Sequence changes in a minibinder against a Saccharothrix transcriptional regulator

The target was a transcriptional regulator from Saccharothrix, possibly a single domain of it.

Target sequence: MTGYTIRLRTIPFAKAMLLAGFRSDYVLSKAMGVNRTTVTRVRTGELNPGAAFVAGALTALSPLDFDDLFEIVRP

Starting binder sequence: MNRFRDFRRRLRKLLQKIKAFKESLRRGGPPHGSPPPGFSYDELISAIKSFIQEVSSVSPSSSSSDDDDADIDAFKFFARFLIRKLQRIAAA

Backbone model:
Amino acid sequence: MTGYTIRLRTIPFAKAMLLAGFRSDYVLSKAMGVNRTTVTRVRTGELNPGAAFVAGALTALSPLDFDDLFEIVRP
Amino acid sequence: MNRFRDFRRRLRKLLQKIKAFKESLRRGGPPHGSPPPGFSYDELISAIKSFIQEVSSVSPSSSSSDDDDADIDAFKFFARFLIRKLQRIAAA
Repeated sequence: MTGYTIRLRTIPFAKAMLLAGFRSDYVLSKAMGVNRTTVTRVRTGELNPGAAFVAGALTALSPLDFDDLFEIVRP
Repeated sequence: MNRFRDFRRRLRKLLQKIKAFKESLRRGGPPHGSPPPGFSYDELISAIKSFIQEVSSVSPSSSSSDDDDADIDAFKFFARFLIRKLQRIAAA
């Protein structure tokens, strides 16, 4: 098994959430159905995005896709 | 007239067209640059560049609206991002 992980593209994500009208981590977290602290930690790079974050982000920031907001990296 | 709402709508439509372009390439096999009916690679690039030009013609003012400045920067950034995305799709 290869050890792939997901990394947030922090700058594109920040611009995308602003353009979608989510002006704070709190507002975005409500739209995504995740804890605000998870949103904050993922956006600061303290936490890698998990499945719930990815699914919520793709839903809330549609029609952006995975490659717009995330990258797959091999540590 | 709320031009930022208009800019958001136009950008979302461009993104949807780029997504459809990418999907047509995946179904049509290796990249040869044939988009779905109605849009070519060149037409998409021109549309995005025209959008950037229009956003750039909006004068930033010394007004108290920090949200307007952030929105303008976000539109410019994302439009350039869409060009790079389209170039990557066409090169794949």

All structures, and every gain, loss or tie in binding, were computed rather than measured.

The variant containing Arg12Val and Phe78Asp was predicted to bind more loosely than its parent, the starting binder, and was discarded. Arg12, in the binder's first helix, had made no lasting contact, whereas Phe78, in the third, had rested against target Ala16, Leu19 and Leu64. The variant could not be placed reliably, probably because a charged aspartate is costly to bury among nonpolar side chains.

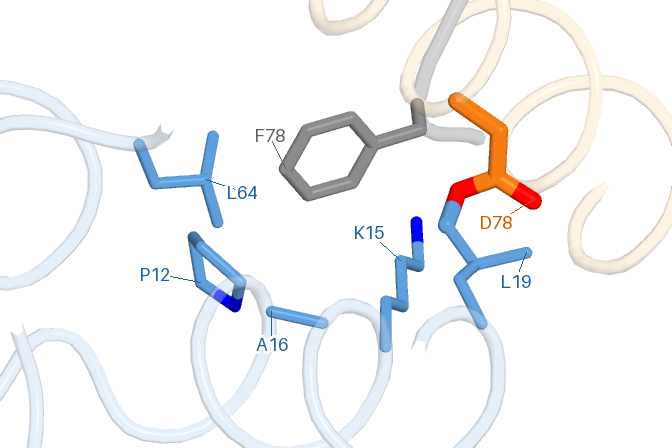
Phe78Asp near target Ala16, Leu19 and Leu64, with the old side chain gray, the new one orange and target residues blue. These views use one predicted model apiece and draw its polar contacts as dashes; the text goes by what most predictions agree on, which may be fewer bonds.

The binder with Gln16Arg, Asp67Glu and Phe77Pro was expected to bind less avidly than the parent and was dropped. Gln16 had grazed target Pro63, binder Asp67 had paired with target Arg23, and Phe77 had covered target Ile11, Pro12 and Lys15. No dependable complex emerged. Proline was the likeliest cause, since it both removes the aromatic ring and disrupts helical hydrogen bonding.

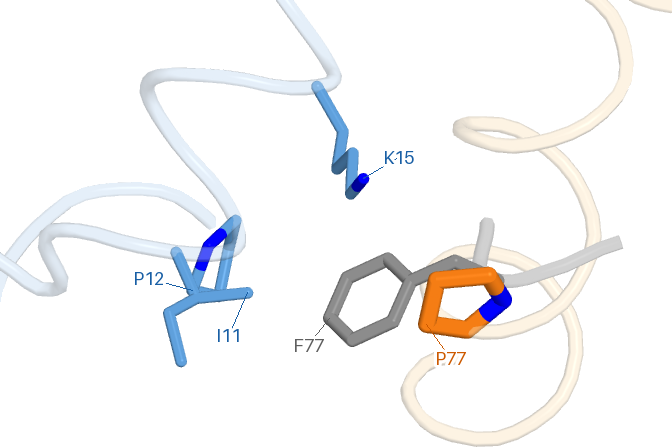
Phe77Pro overlaid on the parent's pose, beside target Ile11, Pro12 and Lys15.

Taken together, Asp67Gln, Asp71Glu and Ala74Val favored binding in the prediction, and this variant became the parent. All lay in the third helix. Both salt bridges to target Arg23 disappeared, and position 74 shifted its contact from target Leu19 to Leu18. Binder Leu11 reached Leu19, while Phe75 lost Leu19 and Phe77 lost target Ile11. The Arg23 pairings were evidently dispensable, and the larger valine may have suited the exposed leucines, although no change was tested alone.

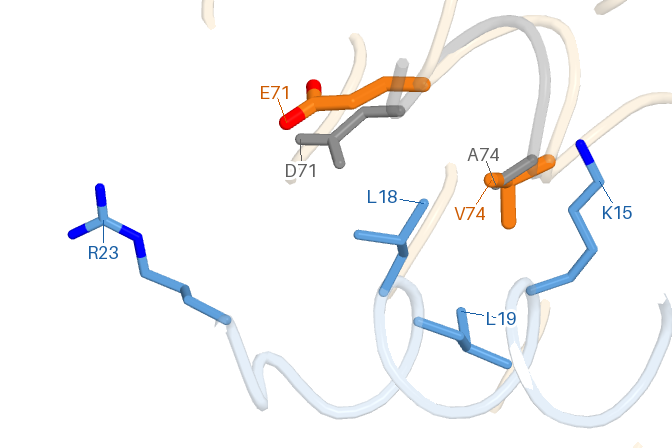
Ala74Val and Asp71Glu with target Lys15, Leu18, Leu19 and Arg23.

Grafting Arg8Tyr and Leu15Arg onto the parent greatly loosened its predicted grip, and neither was kept. In the first helix, Arg8 had leaned on target Leu19, and Leu15 on target Pro63 and Leu64. The variant's position was uncertain, but a long, charged arginine plausibly fitted poorly where leucine had met a nonpolar loop surface.

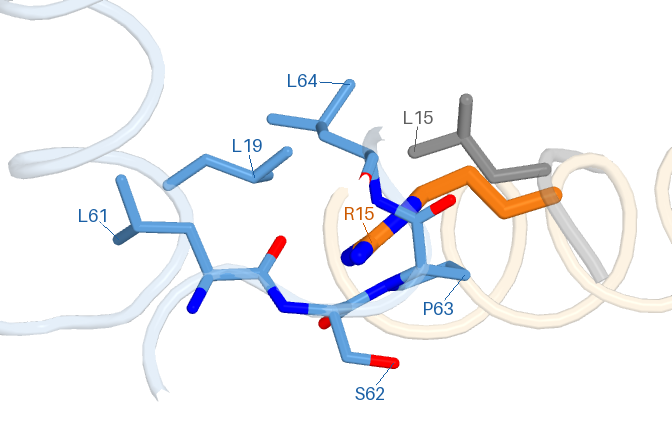
Leu15Arg overlaid on the parent's pose, near target Pro63 and Leu64.

The sequence containing Arg8Met and Gln16Lys bound far more loosely in the model and was set aside. Arg8 had contacted target Leu19 and Gln16 target Pro63, and no trustworthy arrangement replaced these. Both new side chains could in principle supply similar nonpolar contact, so the old interactions did not explain the size of the loss.

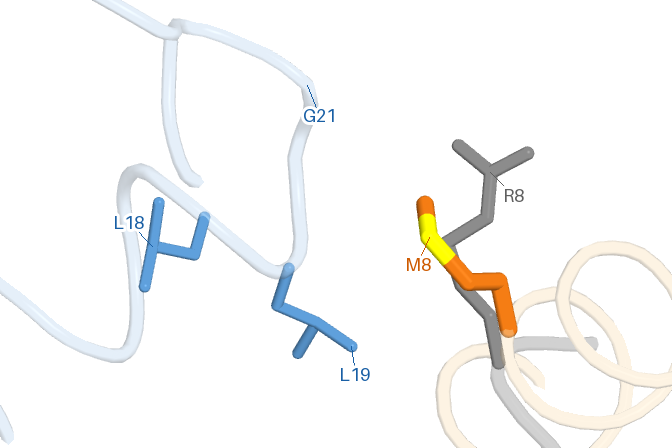
Arg8Met beside target Leu18, Leu19 and Gly21.

The binder with Phe77Leu, Phe78Tyr and Lys85Arg was expected to bind much less avidly, and the parent was retained. Phe77 had touched target Pro12 and Lys15, Phe78 had sat among target Lys15, Ala16, Leu19 and Leu64, and Lys85 had formed salt bridges with target Asp65 and Asp68. Although each change was conservative, the complex was poorly defined. Leucine may have covered too little surface, or the tyrosine hydroxyl may have lacked room or a partner.

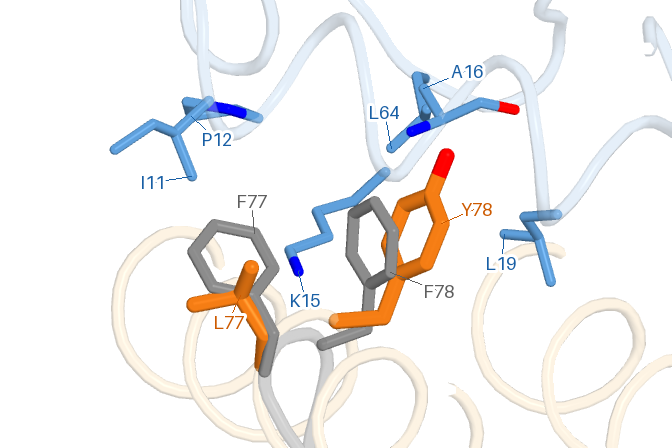
Phe78Tyr and Phe77Leu overlaid on the parent's pose, with target Pro12, Lys15, Ala16, Leu19 and Leu64.

As a pair, Ser64Phe and Asp69Ala strongly favored predicted binding and were carried forward. Neither position, one in a binder loop and one in the third helix, touched the target steadily before or after. Elsewhere, binder Lys19 gained contact with target Pro63, and Val74 and Phe75 with target Leu19, while Lys85 lost its packing against target Asp68 but kept the salt bridge. The benefit was presumably indirect, perhaps because alanine stabilizes a helix better than aspartate.

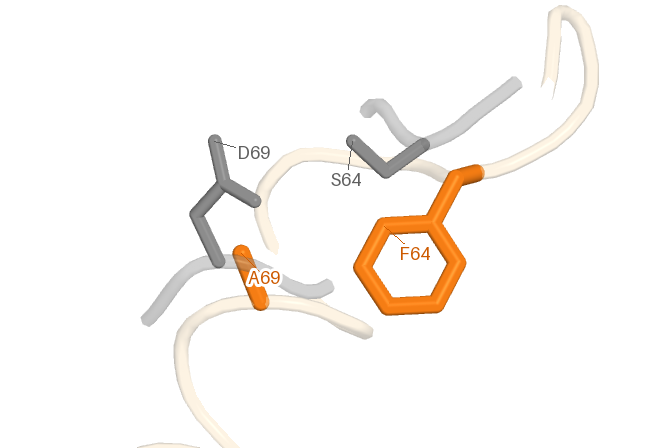
Ser64Phe and Asp69Ala, with no target residue close enough to be drawn.

Introducing Met1Ala, Lys19Arg and Lys85Met sharply weakened the modelled grip, and the variant was discarded. Ala1 lacked the contact Met1 had made with target Gly21. Arg19 stayed against target Pro63 and added a hydrogen bond to target Ser62, but Met85 only brushed Pro63 and Asp68, forfeiting the salt bridges to target Asp65 and Asp68. Binder Arg12 also lost a hydrogen bond to the Ser62 backbone, and Lys22 a salt bridge to target Asp67. Weaker pairing with this acidic patch probably contributed.

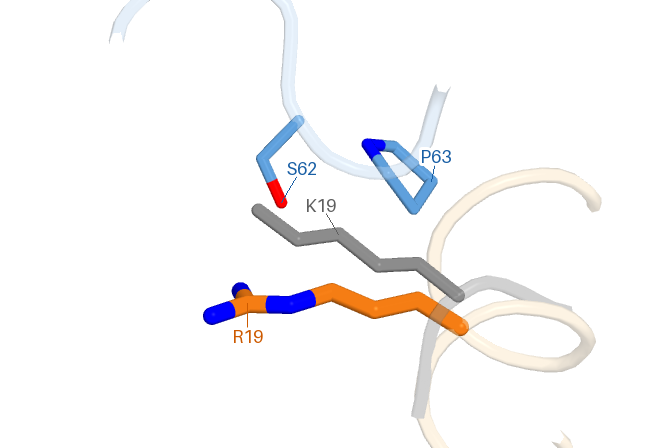
Lys19Arg near target Ser62 and Pro63, with the parent overlaid on the variant's pose.

The variant containing Lys19Arg and Asp73Thr was predicted to bind far more loosely and was not pursued. Lys19 had lain against target Pro63, and Asp73, in the third helix, had paired with target Lys15. No reliable pose was obtained. Threonine could not preserve that charge pair, but Lys19Arg had now appeared in two weakened variants, so either change could have been responsible.

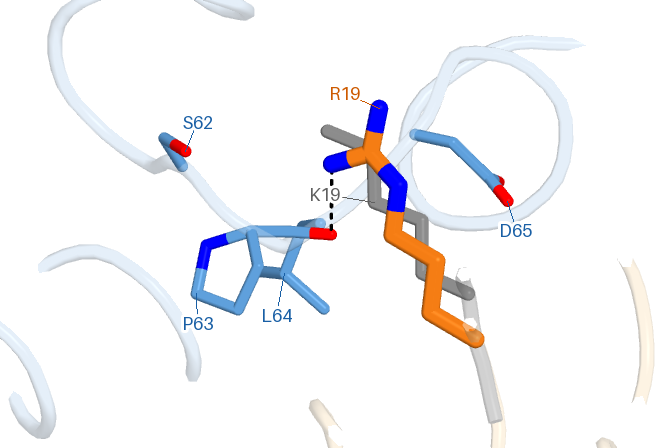
Lys19Arg beside target Ser62, Pro63, Leu64 and Asp65.

The binder with Leu11Tyr, Phe78Tyr and Phe81Asn was expected to bind much less avidly and was dropped. Leu11 had met target Leu19, Phe78 the patch around it, and Phe81 target Asp68. All three changes added polar groups to packing positions, which may explain why no well-defined complex formed.

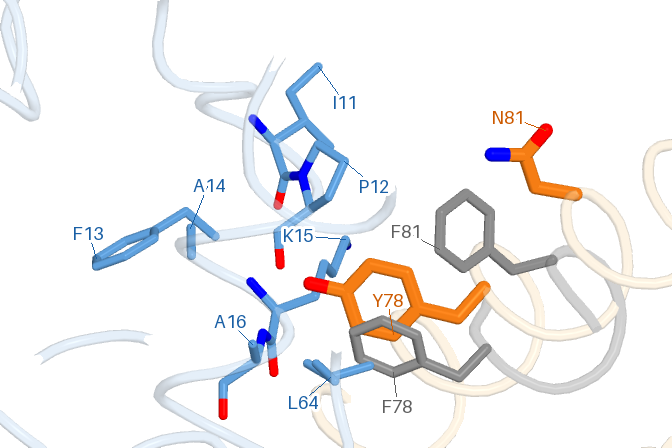
Phe78Tyr and Phe81Asn overlaid on the parent's pose, near target Pro12, Lys15, Ala16 and Leu64.

In combination, Leu15Ser and Phe77Ile strongly disfavored computed binding, so the parent stood. Leu15 had covered target Pro63 and Leu64, and Phe77 target Ile11, Pro12 and Lys15. The variant's placement was unreliable. Serine is small and polar, and isoleucine lacks a broad ring, so both helices probably lost nonpolar contact.

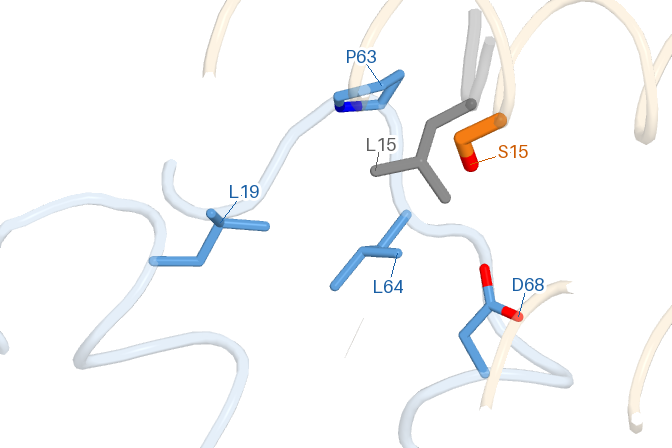
Leu15Ser with target Leu19, Pro63, Leu64 and Asp68.

Grafting Ile18Val and Ala70Gln onto the parent improved its predicted grip, and both were adopted. Position 18, in the first helix, stayed clear of the target. In the third helix, Gln70 reached target Leu18, which alanine had not, and Phe81 gained target Pro12. Binder Leu15 lost target Leu64, and Val74 lost target Lys15. Glutamine's longer side chain may have extended the interface, though its effect was not separated from that of Val18.

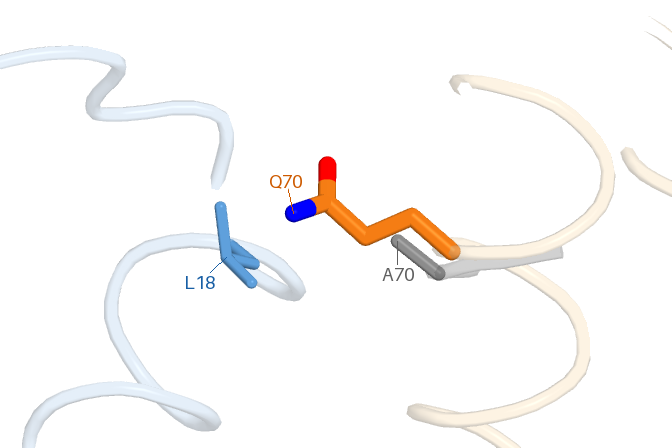
Ala70Gln beside target Leu18.

The sequence containing Phe78Leu and Lys85Arg bound about as tightly as the parent in the model and was not adopted. Leu78 kept target Lys15 and Leu19 but lost Ala16 and Leu64. Arg85 exchanged target Asp65 and Asp68 for Asp67 and approached the like-charged target Arg9. Binder Leu15, Lys22 and Val74 gained packing against target Leu64, Asp67 and Lys15, respectively, perhaps in compensation. Keeping one position nonpolar and the other positive apparently sufficed here.

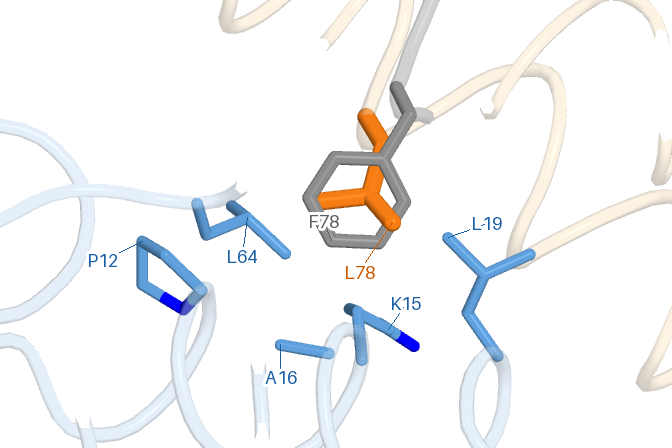
Phe78Leu with target Pro12, Lys15, Ala16, Leu19 and Leu64.

The binder with Leu15Glu and Lys85Tyr was expected to bind far less avidly and was discarded. Leu15 had rested on target Pro63, and Lys85 had bridged target Asp65 and Asp68. No credible pose resulted, plausibly because the changes put a negative charge on a nonpolar contact and removed a positive one from the neighboring acidic patch.

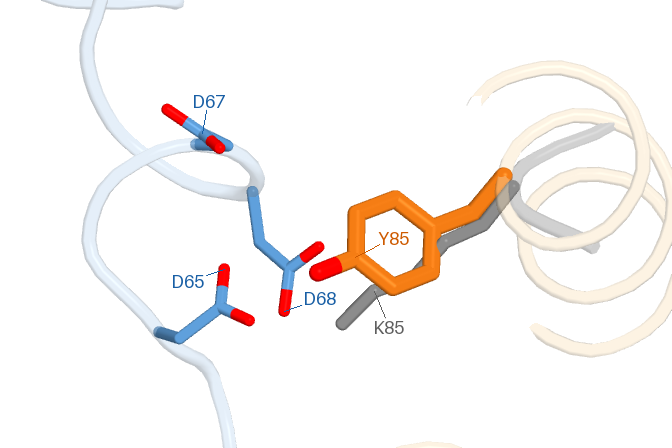
Lys85Tyr overlaid on the parent's pose, near target Asp65, Asp67 and Asp68.

Taken together, Lys22Leu, Phe78Leu and Phe81Val strongly disfavored predicted binding and were not kept. Lys22, in the first helix, had paired with target Asp65 and Asp67, Phe78 had covered the Leu19 patch, and Phe81 had spanned target Pro12 and Asp68. The complex was left uncertain. Since Leu78 had been tolerated alongside Arg85, the lost charge at 22 or the shrinking of two neighboring rings at once seemed likelier causes.

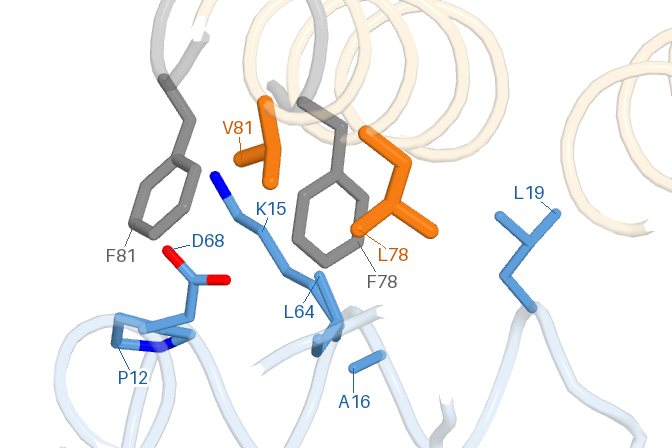
Phe78Leu and Phe81Val near target Pro12, Ala16, Leu19, Leu64 and Asp68.

Introducing Arg12Ile and Gln16His left the predicted grip essentially unchanged, and the parent was retained. Arg12 had only skimmed target Leu19 and Pro63, whereas Ile12 settled against Leu19. His16 preserved the Pro63 contact, and binder Arg8 gained a hydrogen bond to the Leu19 backbone. These first-helix positions appeared to allow some variety, although the added contacts brought no net gain.

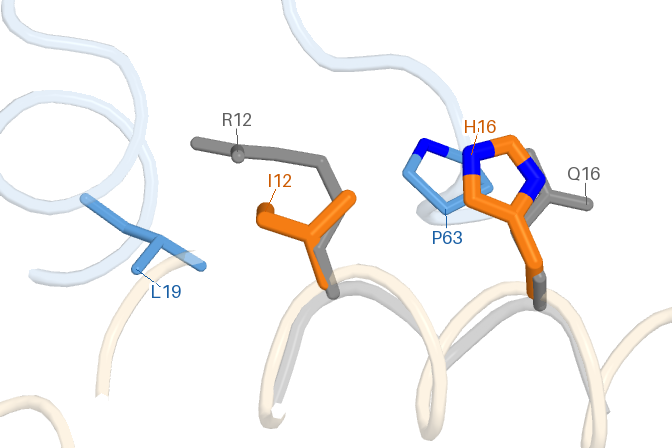
Arg12Ile and Gln16His beside target Leu19 and Pro63.

The best design overall carried Ile18Val, Ser64Phe, Asp67Gln, Asp69Ala, Ala70Gln, Asp71Glu and Ala74Val. It was predicted to bind far better than the starting binder, with a confidently modelled interface.

Final binder sequence: MNRFRDFRRRLRKLLQKVKAFKESLRRGGPPHGSPPPGFSYDELISAIKSFIQEVSSVSPSSSFSDQDAQEIDVFKFFARFLIRKLQRIAAA

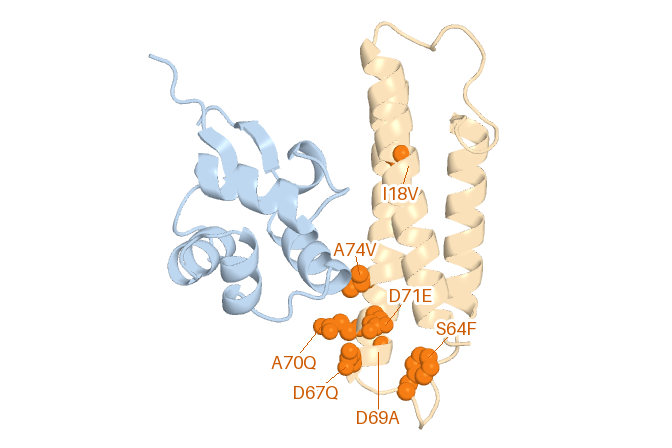
The final complex, with the target pale blue, the binder pale orange and side chains that differ from the start as orange spheres.

The predictions favored nonpolar coverage of the target's helical face from Ile11 to Leu19, supplied by binder Leu11, Val74, Phe75, Phe77, Phe78 and Phe81, with Gln70 reaching target Leu18. Phenylalanine was preferred at 77 and 81, while 78 accepted leucine in one setting. Target Pro63 was covered by binder Leu15, Gln16 and Lys19, and the acidic patch of Asp65, Asp67 and Asp68 suited positive side chains at binder positions 22 and 85. Salt bridges to target Arg23 were unnecessary, and changes outside the interface could help. Because changes always came in groups, individual effects remained inferences, but the predictions argued against polar or charged residues at 15, 78 and 81, proline or smaller side chains at 77, replacing Arg8 or Lys19, and neutralizing Lys22 or Lys85.